# Fitting an antibody to a metal-sulfur cluster assembly factor

How does an antibody hold a surface where oily and charged side chains sit side by side? The site on this metal-sulfur cluster assembly factor from a Latescibacteria bacterium mixes helices bearing phenylalanine, lysine and glutamate with an acidic loop. Covering the nonpolar parts can pay off, but a polar group shut away from water needs a new partner.

The target sequence: MGKDKRNLGDLRHRVLERLKGVQDPELKTDVVSLGLIRELSVDEGGRVHIVFRPTSPLCPLAFKIALDIREAAEEVEGVREVEVEAVDFLWANQLRAFLKGAREDGLT

The starting antibody Fv: VH: DVQLQQSGAELVRPGASVKLSCKASGYLFAKNAMHWVKQTPVHGLEWIGAINAGRGKTAYSQKFKGKATKTADKSSSTAYMELRSLTSEDSAVYYCTIRARGVLGLYYWGQGTLVTVSS VL: DIVMTQSPKSMSMSVGERVTLSCKASENINKNLSWYQQKPEQSPKLLIYGAALRATGVPDRFTGSGSATDFTLTLSSVQAEDLADYYCGQRYKRPFTFGAGTKLELK

The two are predicted to dock like this:
Amino acid sequence: MGKDKRNLGDLRHRVLERLKGVQDPELKTDVVSLGLIRELSVDEGGRVHIVFRPTSPLCPLAFKIALDIREAAEEVEGVREVEVEAVDFLWANQLRAFLKGAREDGLT
Amino acid sequence: DVQLQQSGAELVRPGASVKLSCKASGYLFAKNAMHWVKQTPVHGLEWIGAINAGRGKTAYSQKFKGKATKTADKSSSTAYMELRSLTSEDSAVYYCTIRARGVLGLYYWGQGTLVTVSS
Amino acid sequence: DIVMTQSPKSMSMSVGERVTLSCKASENINKNLSWYQQKPEQSPKLLIYGAALRATGVPDRFTGSGSATDFTLTLSSVQAEDLADYYCGQRYKRPFTFGAGTKLELK
């Protein structure tokens, strides 16, 4: 049925390692090293929830960073669904809608 | 590097059918949908629909249901679109197109296939 | 279906002029708006996605802005190579739809 906590920790670790490949376009440094990843959780169904904090509340590139985070996490074996949210971001609701509206519901 | 190579121009009679192809290279066929877009001078760009071969899913604009049928062959990385019961209104350039990783627009485009329906 | 309305239909400009193109959606599409350039006898080329994000290799004289229903594409200084048709398109809700286009011509 599910995997034990060790297997979930392994999946979380592999997702975190993949996120090190996501760069902030302006700072040329990955989002993990910058401390932008505030929450990362996984469950036995392969659902991943990621919360990141943009470098500023008005960061115009937060939409691109969120897309890159989602796609990097989706590449990890065992991940079936990824949800990305932003905190301390004035456009957090628009970001949520942007990511949902861009999803093709199984066409992608 | 992604390339989309479409089949050559078609000159066909009204009432006939035509099957267009789009061969992808450098594209992860199972991970992304292939979209089809019609272009005419009168109507501009019109989204016909999409197929995700890896998930076995399709979507069509209601306008093109019954006109267009999309299939795909994963082993050859080729998408197909059949247009049936052709009329002069089907004369157009037809594109296949996909998004790129991390891009939420249609980034890679085939060269287009001109279909001319002539009596 | 979400109707995308572009204006103007065409525009004649001189090299170096600032151009602003309009795209309006019939309902809220958030920031899920792309801009495409199409030169004669070529396939469309993605310029902008997410209302304001430039695709790779697109010159920074192209700036997208807007949200919800009102969007603009601005060329800060038009070049001869920018002669083309420009389309907006939404991928917020199926069926995905495009505007009718704006033709940019040189005087």

Every structure and binding effect here comes from computation, with nothing measured in a lab. H: and L: mark the antibody's heavy and light chains, and residues without a prefix belong to the target. Numbering runs sequentially along each chain and follows no antibody scheme. A script picks the edits, and each round builds on the running best and is compared with it.

## Round 1: L:K31->F

L:K31, in CDR-L1, lies against F63. What happens when this lysine becomes a phenylalanine?

The variant is predicted to bind more tightly and becomes the running best. L:F31 keeps the contact with F63 and adds Q94. A nonpolar side chain probably suits the target's ring better than one with a charged tip.

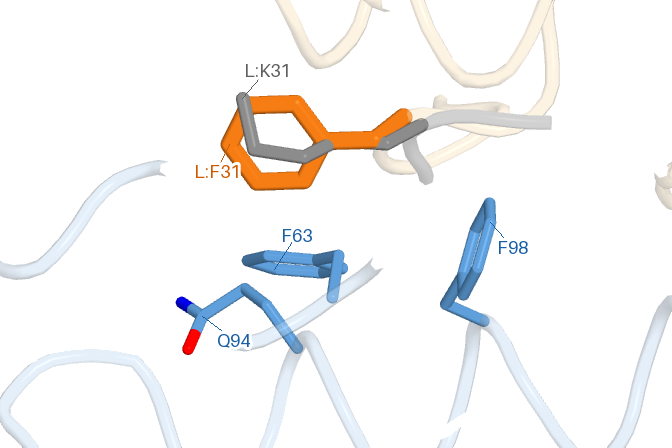
L:K31->F beside F63, Q94 and F98, with the old side chain gray, the new one orange and target residues blue. Throughout, dashed lines are the polar contacts of just the one model drawn; some don't hold up in repeat predictions, and the text doesn't count them.

## Round 2: L:F31->I

L:F31 now touches F63 and Q94. How does a branched isoleucine compare?

Predicted binding is about the same, so phenylalanine stays. L:I31 meets F63 and F98, while H:R99 comes close to the like-charged R70. Nonpolar character seems to matter more at L:31 than the ring itself.

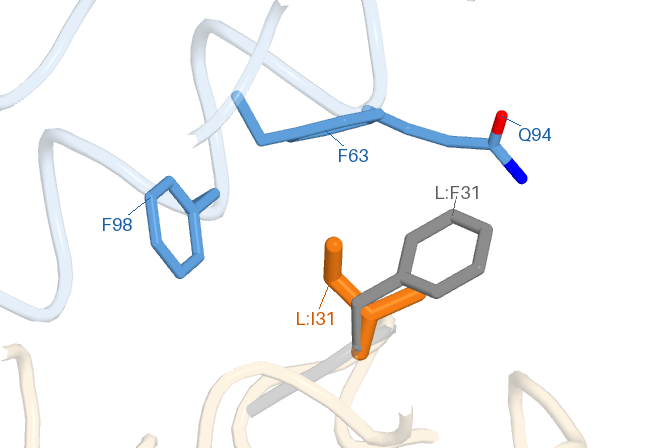
L:F31->I with F63, Q94 and F98.

## Round 3: H:G102->D and L:F96->E

H:G102, in CDR-H3, hydrogen-bonds through its backbone to K64 and E71, and L:F96, in CDR-L3, rests against E104. What do acids do in these places?

The pair is predicted to bind far more weakly and is dropped. The model cannot place the antibody reliably, leaving no new contacts to read. Each acid could face a target glutamate, and losing glycine may strain the loop, but either edit could be responsible.

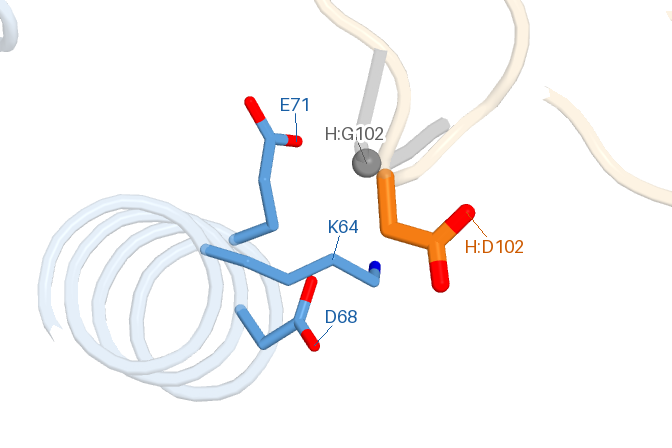
H:G102->D with K64, D68 and E71.

## Round 4: H:L104->A and L:N30->K

H:L104, in CDR-H3, contacts F98 and A102. L:N30, in CDR-L1, lies along Q94 and hydrogen-bonds to its backbone. What comes of shortening the first and lengthening the second?

Together they are predicted to bind more tightly, and both carry forward. H:A104 still reaches F98 and A102, while L:K30 gives up the hydrogen bond and lies across Q94 and A97. Elsewhere, L:Y49 meets F98, L:Y92 meets A97, and H:R99 bonds to the A102 backbone. The antibody may settle better against this helix, though the credit cannot be divided.

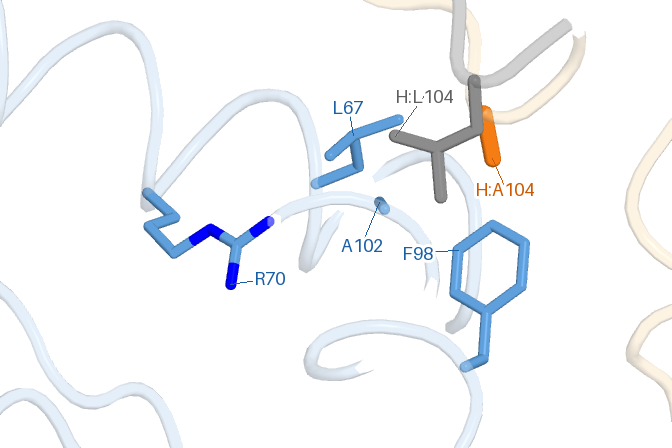
H:L104->A with L67, R70, F98 and A102.

## Round 5: H:R55->P and L:R91->V

H:R55, in CDR-H2, touches T108 and hydrogen-bonds to its backbone. L:R91, in CDR-L3, forms a salt bridge with E104. Can proline and valine stand in?

The prediction is much weaker binding, with no trustworthy arrangement of the complex, so both arginines stay. Neither replacement can donate a side-chain hydrogen bond, and proline may also distort its loop. This round cannot separate those costs.

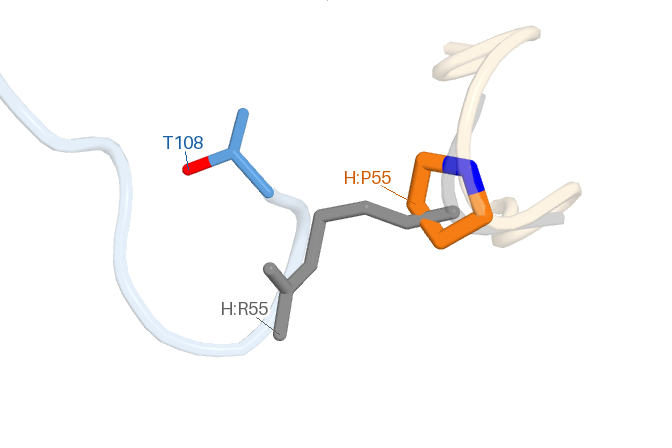
H:R55->P near T108, with the variant laid onto the earlier design's pose.

## Round 6: L:N32->Y

L:N32, in CDR-L1, hydrogen-bonds to the backbone of A97. How does tyrosine fare here?

It is predicted to bind far more weakly and is discarded. The binding geometry becomes uncertain, but a plausible reading is that the ring is too large for a spot where a small amide reaches the target's main chain.

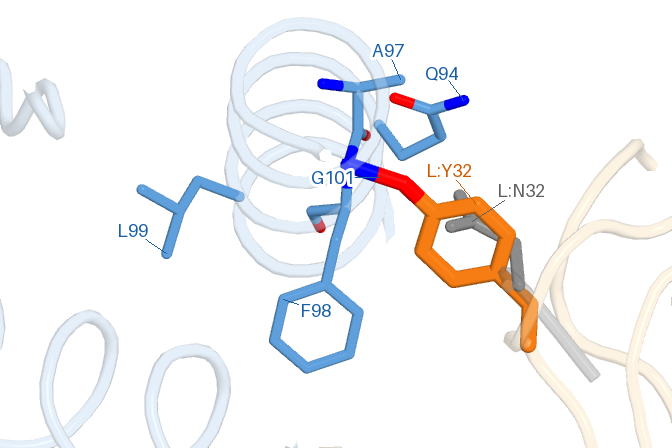
L:N32->Y with Q94, A97, F98, L99 and G101.

## Round 7: L:L53->D

L:L53, in CDR-L2, leans on K64. What does an aspartate do beside that lysine?

Much weaker binding is predicted, so leucine remains. No dependable model of the complex emerges. Although the charges look complementary, much of a lysine is hydrocarbon, and leucine probably covers that stalk in a way aspartate cannot.

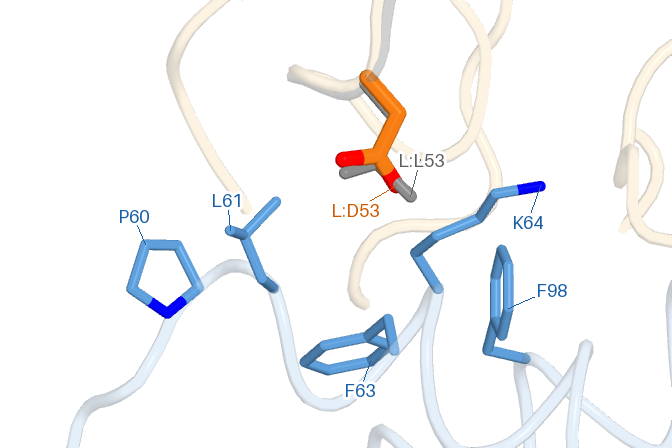
L:L53->D with P60, L61, F63, K64 and F98, the variant laid onto the earlier design's pose.

## Round 8: L:G50->M

L:G50, in CDR-L2, only grazes F98. What if it gains a methionine side chain?

This variant is predicted to bind far more weakly and is set aside. Its placement on the target is unresolved. Crowding is a likely cause, since a glycine that makes little contact may still be leaving room for the surfaces to meet.

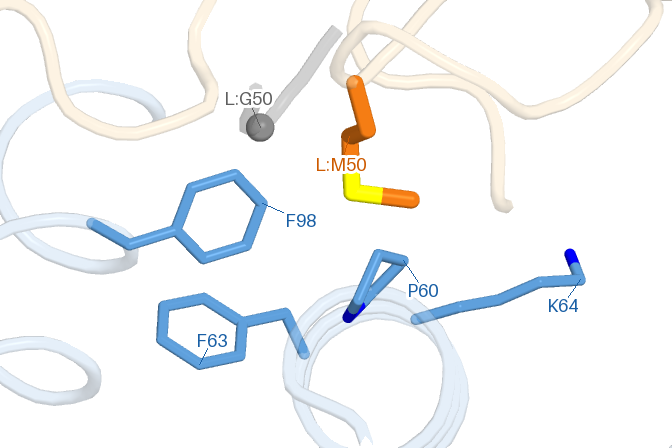
L:G50->M with P60, F63, K64 and F98.

## Round 9: H:R99->K

H:R99, in CDR-H3, forms a salt bridge with E71 and hydrogen-bonds to the A102 backbone. Does it matter which basic residue sits here?

With lysine, the antibody is predicted to bind more tightly, making it the new running best. H:K99 keeps the salt bridge and rests against A102 without the hydrogen bond. H:K57 gains a bond to the G106 backbone and L:F96 contacts E104 and D105, while H:A33 loses L107. The smaller charged tip may let the target's loop settle more comfortably.

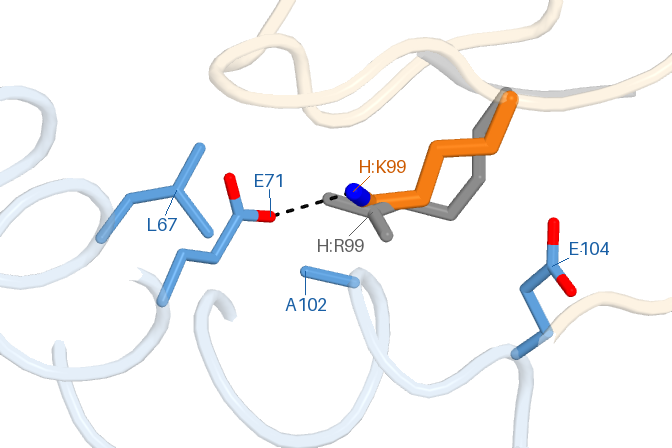
H:R99->K with L67, E71, A102 and E104.

## Round 10: L:F31->K and L:Y92->W

L:F31 now nestles among F63, W91 and Q94, and L:Y92, in CDR-L3, touches A97. What follows from restoring the lysine while enlarging the tyrosine to tryptophan?

The combination is predicted to bind much more weakly, without a credible docked structure, and neither edit is kept. Undoing round 1 probably costs something. Tryptophan may also crowd the helix, but its share is unknown.

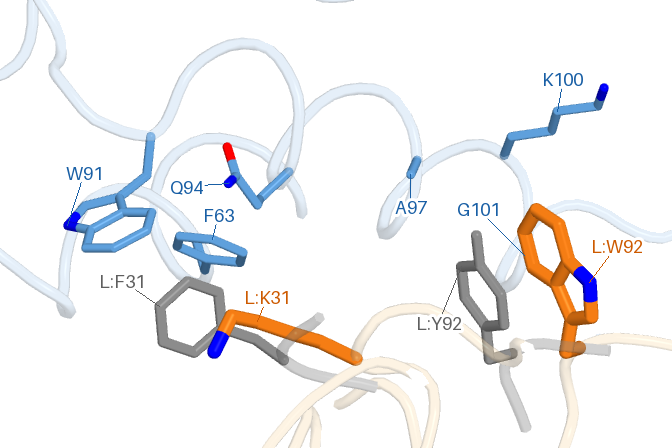
L:F31->K and L:Y92->W with F63, W91, Q94, A97, K100 and G101.

## Round 11: L:R91->Y

L:R91 lies against E104 and pairs with its charge. What changes with a neutral tyrosine?

Predicted binding holds roughly level, and arginine stays. L:Y91 loses the salt bridge and sits against G101, which may compensate. Losing this charge therefore seems insufficient to explain round 5.

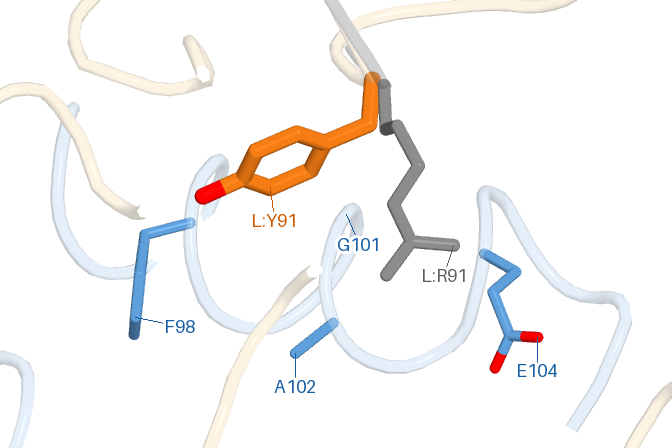
L:R91->Y with F98, G101, A102 and E104.

## Round 12: L:Y49->D

L:Y49, a framework residue just before CDR-L2, rests on F98. Can aspartate take its place?

The edit is predicted to weaken binding greatly and is dropped. L:D49 hardly reaches F98. H:A33 regains L107, but contacts from H:H35 to E104, H:K57 to G106 and L:R94 to D105 are lost. The missing ring or the added charge could be the cause.

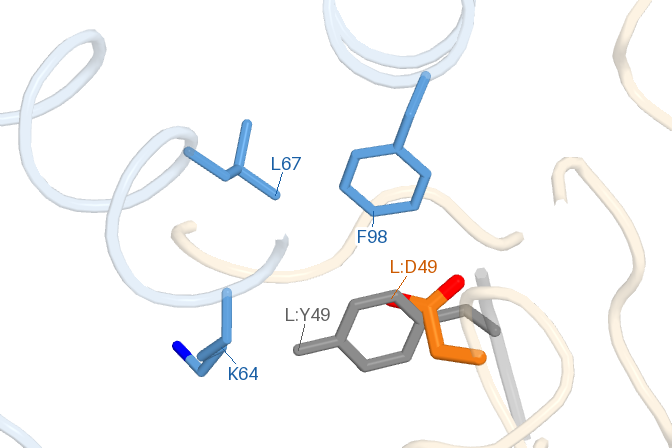
L:Y49->D with K64, L67 and F98.

## Round 13: L:Y49->N

Starting again from L:Y49 against F98, how does uncharged asparagine do?

It too is predicted to bind far more weakly, so tyrosine stays. L:N49 only brushes F98, H:K57 loses its bond to G106, and H:K99 and H:A104 no longer rest on A102. With both small polar replacements faring poorly, loss of the large ring is a likelier explanation than charge.

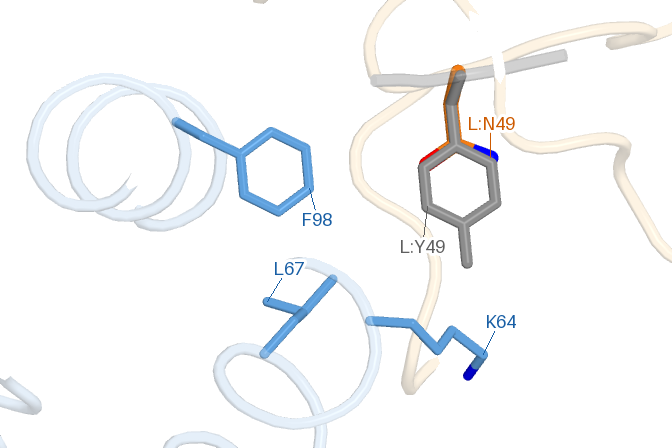
L:Y49->N with K64, L67 and F98.

## Round 14: H:T58->L and L:R91->Y

H:T58, in CDR-H2, skims L107, and L:R91 pairs with E104. What does leucine at H:58 do alongside the tyrosine from round 11?

Predicted binding changes little, and neither edit carries forward. H:L58 remains at the fringe of L107, L:Y91 again meets G101, and L:R94 picks up L107. Since tyrosine alone is also neutral, the leucine appears to add little.

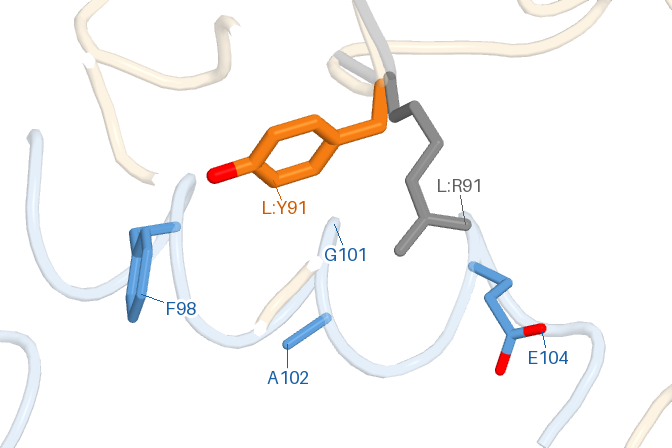
L:R91->Y with F98, G101, A102 and E104.

## Round 15: L:K30->S

L:K30 stretches across Q94 and A97. How does a short serine compare?

Serine is predicted to bind more weakly, so lysine remains. L:S30 touches A97 and hydrogen-bonds to the Q94 backbone, much as the original asparagine bonded there. L:N32 and H:N52 gain contacts, but H:H35 no longer rests on E104, nor H:K99 and H:A104 on A102. Lysine's long chain may seat the antibody better than a short hydrogen-bonding group does.

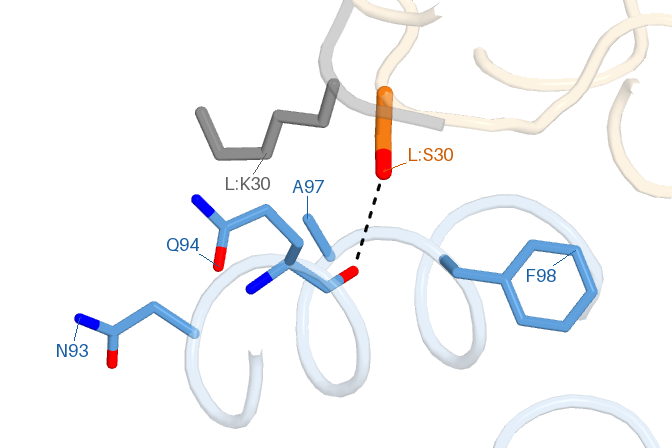
L:K30->S with N93, Q94, A97 and F98.

## Round 16: L:Y92->F

L:Y92 lies against A97. What happens without its hydroxyl?

The computed binding is essentially unchanged, and tyrosine is retained. L:F92 makes only glancing contact with A97, suggesting that the hydroxyl contributes little.

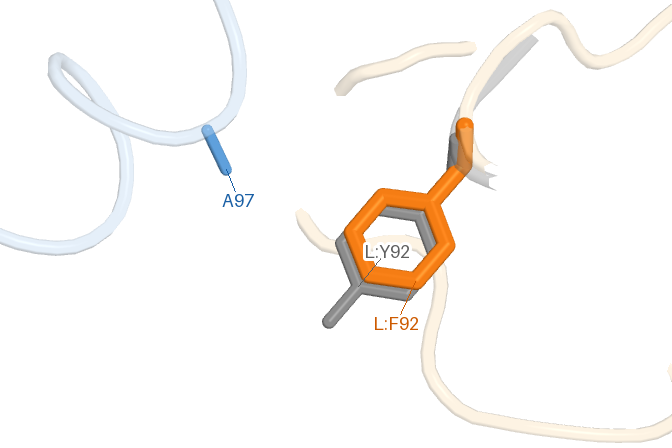
L:Y92->F with A97.

## The resulting design

The best design overall comes from round 9 and carries L:K31->F, H:L104->A, L:N30->K and H:R99->K. It is predicted to bind far more tightly than the starting antibody, and its interface is modelled with confidence.

Its sequence: VH: DVQLQQSGAELVRPGASVKLSCKASGYLFAKNAMHWVKQTPVHGLEWIGAINAGRGKTAYSQKFKGKATKTADKSSSTAYMELRSLTSEDSAVYYCTIKARGVAGLYYWGQGTLVTVSS VL: DIVMTQSPKSMSMSVGERVTLSCKASENIKFNLSWYQQKPEQSPKLLIYGAALRATGVPDRFTGSGSATDFTLTLSSVQAEDLADYYCGQRYKRPFTFGAGTKLELK

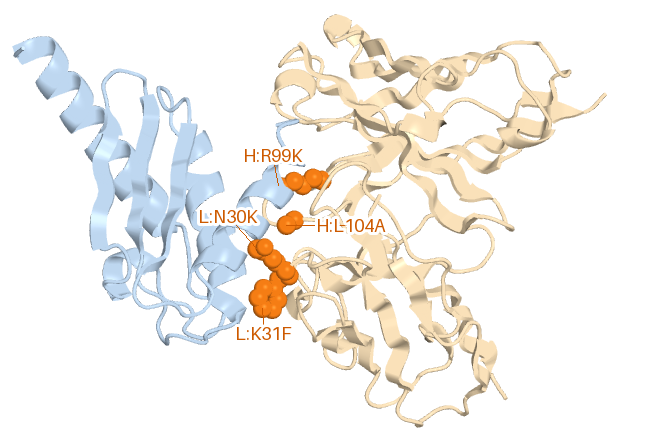
The whole final complex, with the target pale blue, the binder pale orange and side chains that differ from the start as orange spheres.

## What this target wants

Around F63 and F98, the predictions favor nonpolar cover: phenylalanine or isoleucine at L:31, tyrosine at L:49 and leucine at L:53. Along Q94 and A97, they favor lysine's long chain at L:30 and a small amide at L:32 to reach the backbone. Alanine suffices at H:104, although it is only tested alongside L:K30.

The acidic residues have polar partners in the model. E71 pairs with H:99, where lysine is favored over arginine, and bonds to the H:G102 backbone. E75 pairs with H:R101, E104 with H:H35 and L:R91, and D105 with L:R94. There is some latitude, since tyrosine does about as well at L:91, as does phenylalanine at L:92.

The predictions argue against bulk at L:32 or L:50, small polar residues at L:49, aspartate at L:53, and adding acids at H:102 and L:96 together. They also disfavor the combinations of H:P55 with L:V91 and of L:K31 with L:W92. Overall, they favor covering the target's nonpolar surface and answering its acids while leaving the tight spots small.